User: Which surface of DNA polymerase III subunit chi, from Gammaproteobacteria, does this 92-residue minibinder cover?

Target: MTRVDFYLLPGQDPHTRRAYACRIAEKAYRTGHKVFILAADDTEAKILDDLLWTFRQGSFIPHILAENYPNDPMVPIVIGTSEAPESFDELLINLNPNPPENWQQIHRIAEVINEVPEIRQAGRKKYRIYQEQEAELHTHKIES

Starting binder: SEIEMYLEQAKQVYIEFFQAAAAYRQNAEGDEEIEALVQEAAATMQEFGETFQALAAEYTEELVERFLELRAKLVELIDQIREKVEEYIASQ

Predicted starting complex, target first:
């Protein structure tokens, strides 16, 4: 059964939302988990890729874009815009307006939602989809 | 910018490392000599990533020199891994 955690962020700043996604990815990596980050498009995927290089001083986080992924399960973090590789079923961090493809095969999904109207609307639609399919749902309101 | 150029160089070396390491695990896993090279490259990659972060935070010629030194070491290690994997495959 898939667990979905909704993180409700204040404000509309896309950089704050992306940084929060990087924090989730870092924590999962440091606890020994593989992570797939689902970006909305190629532009966001590249921004996330660059951001993880400089995200935390003295704490380099190994990662690769899906287009360069060599199908090696020892790669801990992959960033893409579509279907996660089959071996990346532990944690998916979703910045895309749609639910991940084959999301029911993924153990945990982190939905990062802020106050941008379109992101909020997509978040409500995703929440209903997950709820109708009886996923385990949790919501976290994040204070600034 | 110079930092963007160094970032792109770092990304390229990083991609090549994972591709070489994957080739090892897919074709020659268990070879102790190649495993040692992969482990040394992984450790060097960690220091390389941290050196880039320092360079991006405060540009100095000392950090540029260290960055380029680590990059050269990684390129050499990656080339050695690739060559050894090809030799292993040919010996099968």

Reply: It covers a target helix bearing K46, D49, D50 and W53, and the mostly looped stretch from R56 to P76. Binder helix 1 runs across both regions, while helix 2 meets target W53 and the loop just after it. All structures and effects on binding here are computed from modelled interfaces, and none is measured. Each candidate is built from and compared with the incumbent, the best design so far.

User: What do the binder swaps L7K and F52H do?

Reply: The candidate underperforms in silico. Binder K7 still lies against target D50 and W53 and adds a salt bridge to D50, but H52 only grazes the W53 ring that F52 rested on. Binder Q53 also loses its hydrogen bond to the target R56 backbone. Poorer packing may outweigh the new charge pair, though neither swap is isolated.

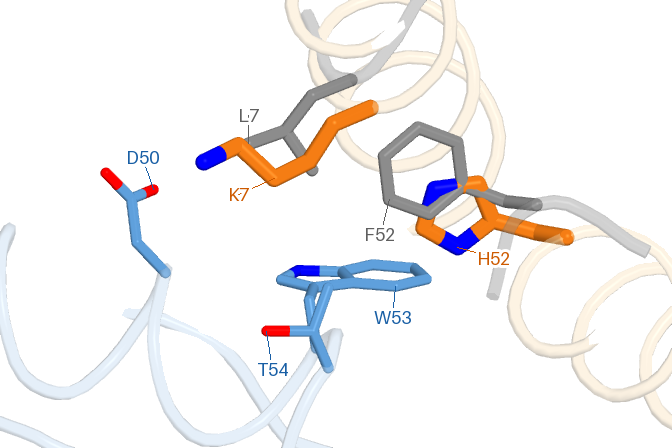
L7K and F52H with target D50, W53 and T54, showing old side chains in gray, new ones in orange and target residues in blue. Only one of the repeated predictions is pictured each time, with dashes for its possible hydrogen bonds; the text follows the consensus of the predictions, so the two can differ.

User: How about K11G with E50L?

Reply: That pair is expected to reduce affinity sharply. In the incumbent, K11 forms salt bridges with target D49 and D50 and leans on W53, while binder E50 touches target G58. The candidate has no reliable placement. Glycine removes the lysine's charge and tends to loosen helices, a plausible cause, but E50L may contribute.

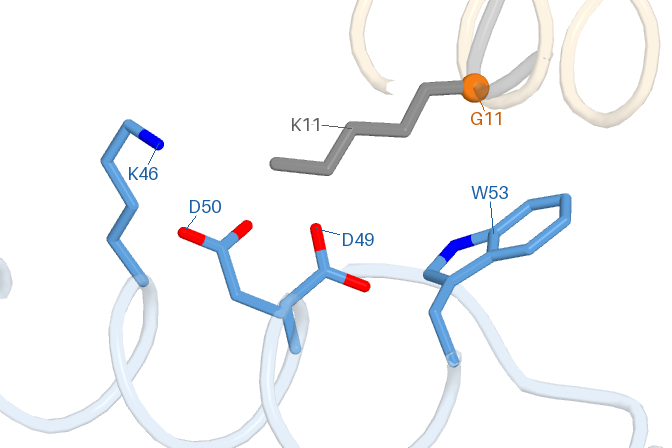
K11G overlaid on the earlier pose, with target K46, D49, D50 and W53.

User: And Q39E with L68Y?

Reply: The calculation favors this candidate, which becomes the incumbent. Neither position, in binder helices 2 and 3 respectively, keeps contact with the target before or after. Elsewhere, binder Q46 gains a hydrogen bond to the target F60 backbone, and binder I15 leaves target I64. Any benefit seems indirect.

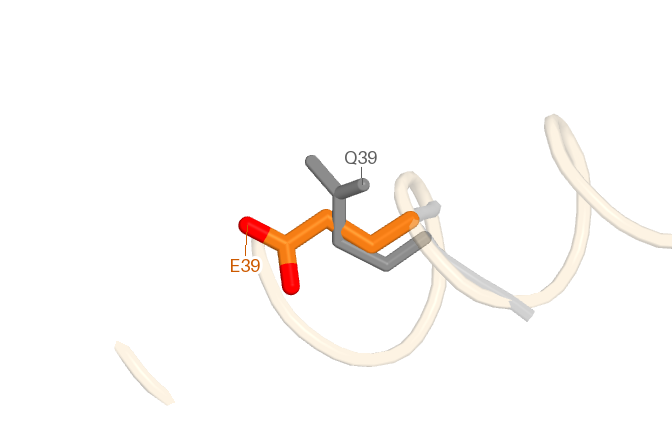
Q39E, with no target residue near enough to draw.

User: What happens with I3L and V64A?

Reply: They are expected to hurt, so both are dropped. These positions in binder helices 1 and 3 lie off the interface in both versions, and the contacts do not explain the result.

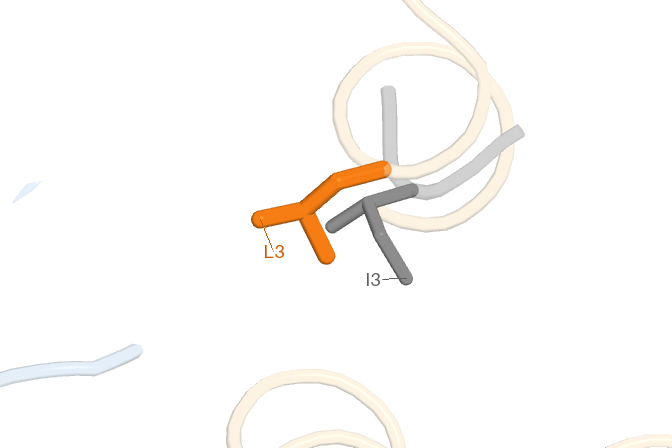
I3L, with no target residue in drawing range.

User: What about L7A with A54L?

Reply: This candidate underperforms badly in silico. Binder L7 rests on target D50 and W53, whereas alanine only skims W53 and T54. Binder A54 brushes target Q57, but L54 finds no lasting partner. Despite some new packing elsewhere, binder Y14 loses its hold on target H63, including the backbone hydrogen bond. Less cover on the tryptophan may unsettle helix 1.

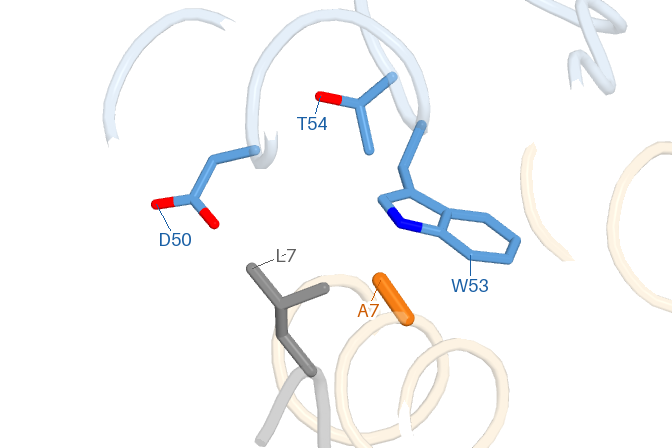
L7A with target D50, W53 and T54.

User: How do R25E and Q26K fare?

Reply: The calculation strongly disfavors them. On the incumbent's helix 1, R25 forms a salt bridge with target D72 and lies against M74, while binder Q26 hydrogen-bonds to the target P70 backbone. The new arrangement is uncertain, but glutamate facing aspartate would likely turn attraction into repulsion. The share due to Q26K is unknown.

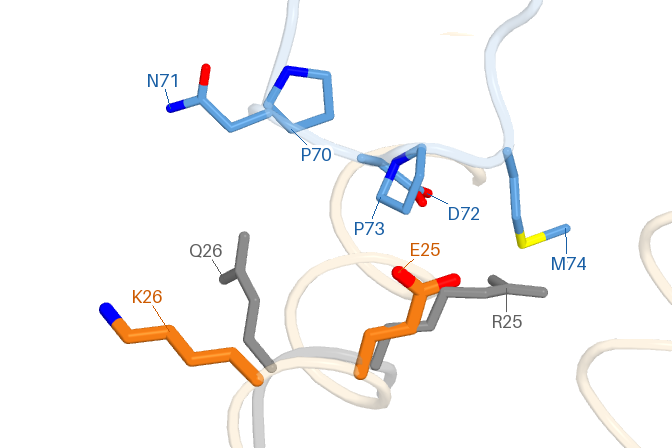
R25E and Q26K with target P70, N71, D72, P73 and M74.

User: What comes of Y14Q with V75Y?

Reply: Together they are expected to enhance affinity greatly, and both are kept. Binder Y14 contacts target W53, F60, P62 and H63. The slimmer glutamine retains the W53 contact and the hydrogen bond to the H63 backbone. Binder F18 now reaches target P62 and P76, and binder I15 regains target I64, so removing the ring may let helix 1 settle closer. Binder position 75 stays off the interface, though a contribution from it cannot be excluded.

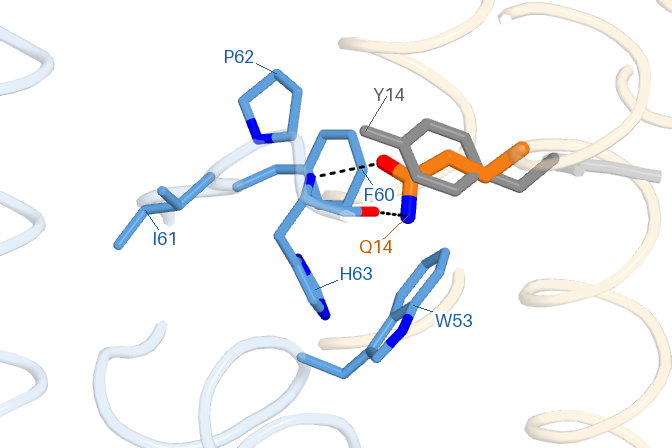
Y14Q with target W53, F60, I61, P62 and H63.

User: And F17E alone?

Reply: It outperforms the incumbent in silico and is carried forward. Neither side chain at this helix 1 position steadily touches the target, but binder M45 gains contact with target W53. A small repacking of the binder's helices could be responsible.

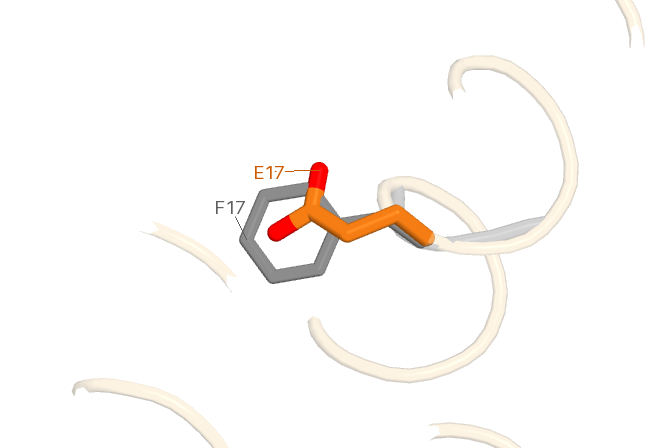
F17E, with no target residue close enough to show.

User: What about Q14V with E50N?

Reply: These swaps are expected to hurt severely. Binder Q14 touches target W53 and F60 and bonds to the H63 backbone, while binder E50 meets target G58. No dependable pose emerges for the candidate. Valine's side chain cannot make that hydrogen bond and suits helices poorly, which may explain the loss, although E50N comes with it.

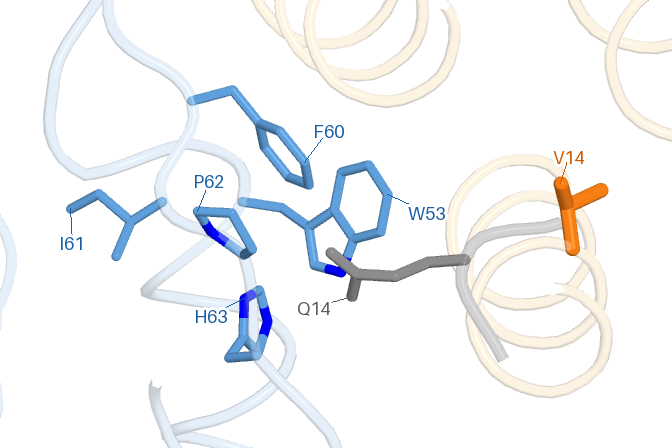
Q14V overlaid on the earlier pose, with target W53 and F60 through H63.

User: How do R66K and F67Y compare?

Reply: They come out about level in silico, and the incumbent stays. Both are conservative changes in binder helix 3, without sustained target contact before or after.

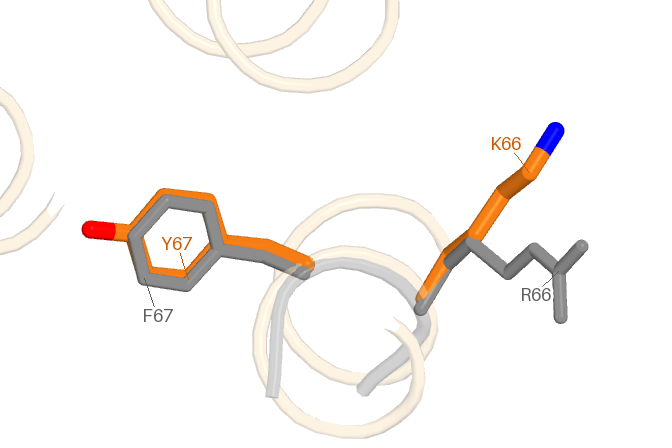
R66K and F67Y, with no target residue near enough to draw.

User: What does Q14L do by itself?

Reply: It is expected to reduce affinity greatly, and the binder can no longer be placed with confidence. Leucine is close to glutamine in size and comfortable in a helix, but lacks the amide that bonds to the target H63 backbone. This single swap suggests that the site needs a polar partner, which both tyrosine and glutamine supply.

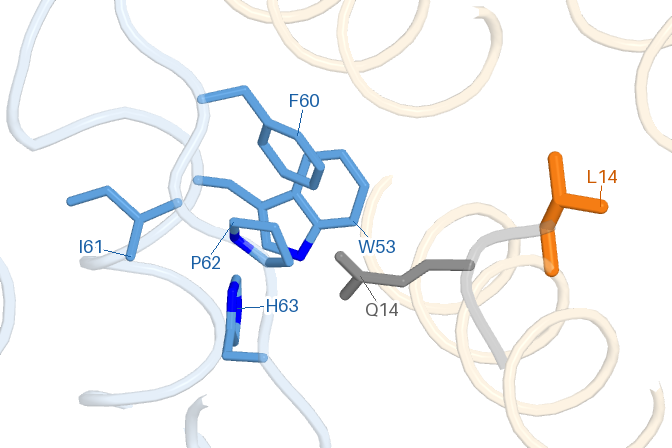
Q14L overlaid on the earlier pose, with target W53 and F60 through H63.

User: And Q14M with A21P?

Reply: This candidate is heavily disfavored by the calculation. Binder M14 keeps target F60 but loses W53 and the H63 hydrogen bond, and binder P21 lacks alanine's light touch on target D72. The pose shifts, breaking the bonds from binder Q26 and Q46 to the backbones of target N71 and F60. Both the missing amide and a proline within helix 1 could be to blame.

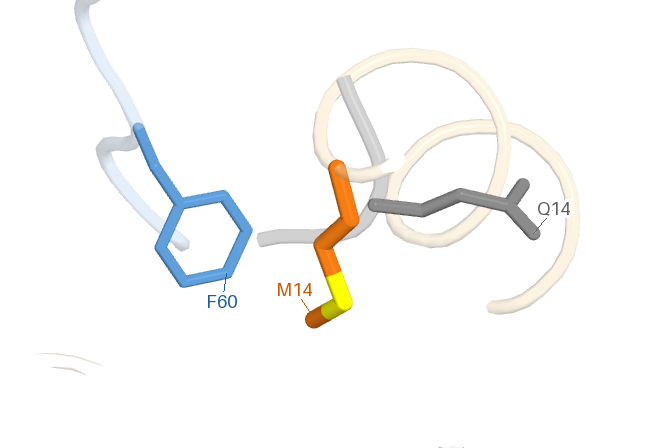
Q14M with target F60, the old binder overlaid on the new pose.

User: What happens with L7G and R25A?

Reply: In silico, the pair underperforms by a wide margin, with no trustworthy pose. The swaps remove the leucine that covers target D50 and W53 and the arginine that engages target D72 and M74. Helix 1 probably loses support at both ends.

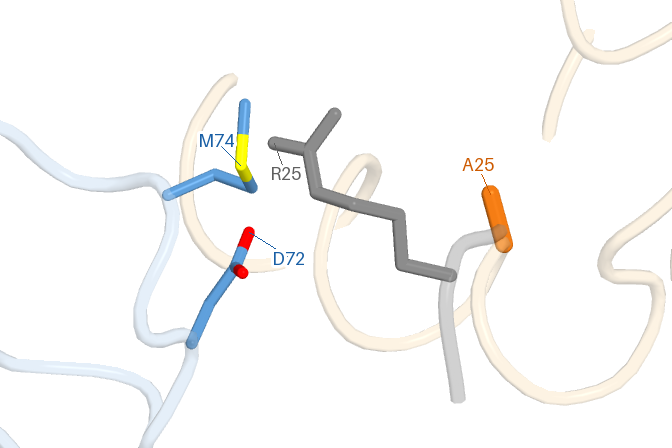
R25A overlaid on the earlier pose, with target D72 and M74.

User: How about Y59N?

Reply: Predicted affinity is essentially unchanged, and the swap is not kept. Neither residue in this binder loop has a steady target partner.

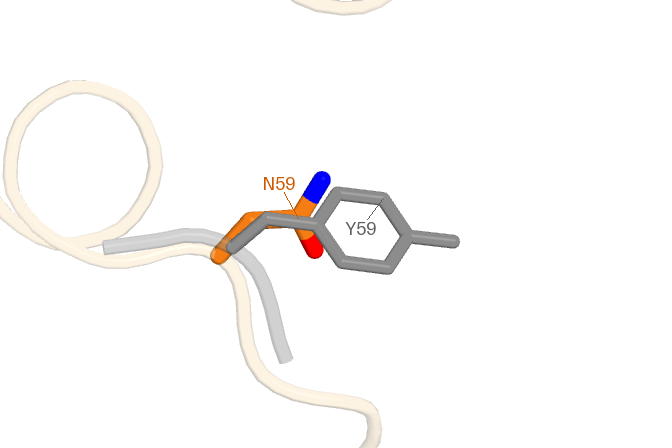
Y59N, with no target residue in drawing range.

User: What does E50R do?

Reply: The calculation is indifferent, so binder E50 stays. Arginine lies against target G58 just as glutamate does, suggesting that charge matters little here. That points toward K11G and Q14V in the earlier paired losses, without proving it.

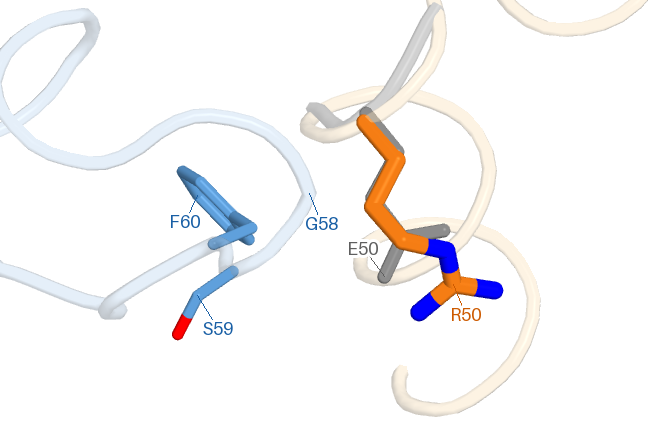
E50R with target G58, S59 and F60.

User: And M45V?

Reply: It is expected neither to help nor to hurt, leaving the incumbent in place. On binder helix 2, M45 reaches target W53 and F60, while the shorter valine reaches only F60. That W53 contact thus looks dispensable, which weakens it as an explanation for the F17E gain.

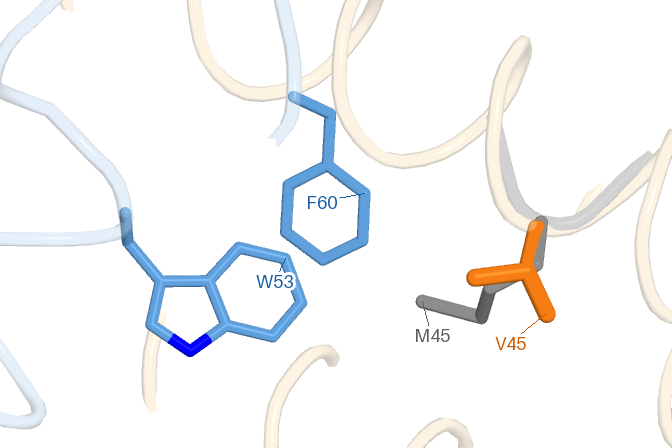
M45V with target W53 and F60.

User: Which design is best overall?

Reply: The one carrying Y14Q, F17E, Q39E, L68Y and V75Y. It far outperforms the start in silico, and its interface is confidently predicted.

Final binder: SEIEMYLEQAKQVQIEEFQAAAAYRQNAEGDEEIEALVEEAAATMQEFGETFQALAAEYTEELVERFYELRAKLYELIDQIREKVEEYIASQ

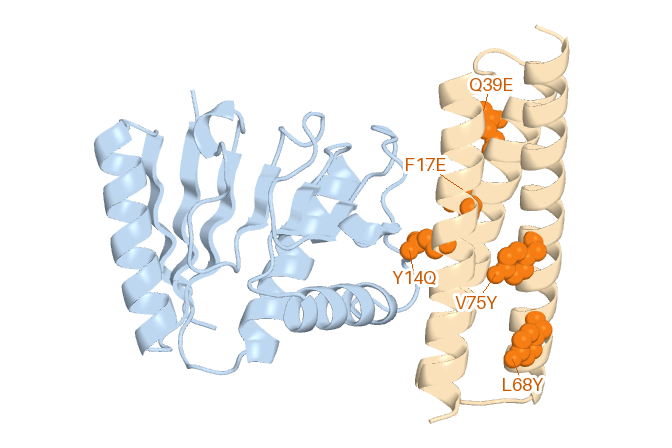
The final complex, with the target pale blue, the binder pale orange and side chains that differ from the start as orange spheres.

User: So what does this target want from a binder?

Reply: The predictions favor a helix that covers target W53 while hydrogen-bonding to the neighboring loop's backbone. The clearest preference is at binder position 14, where glutamine bonds to target H63 and seems to leave room for binder I15 and F18 to supply hydrophobic packing.

They also favor keeping nonpolar bulk at binder L7 and F52 against target W53, and positive charges at binder K11, facing target D49 and D50, and binder R25, facing target D72. That evidence comes from paired swaps. Binder Q26, Q46 and Q53 add modelled hydrogen bonds to the target backbone, though none is varied alone.

Binder positions 45, 50, 59, 66 and 67 tolerate at least some change, while swaps outside the interface can shift the prediction either way. The changes to avoid, by these calculations, are a nonpolar side chain at binder position 14, trimmed side chains at 7, 11 or 25, an acid opposite target D72, and glycine or proline within helix 1.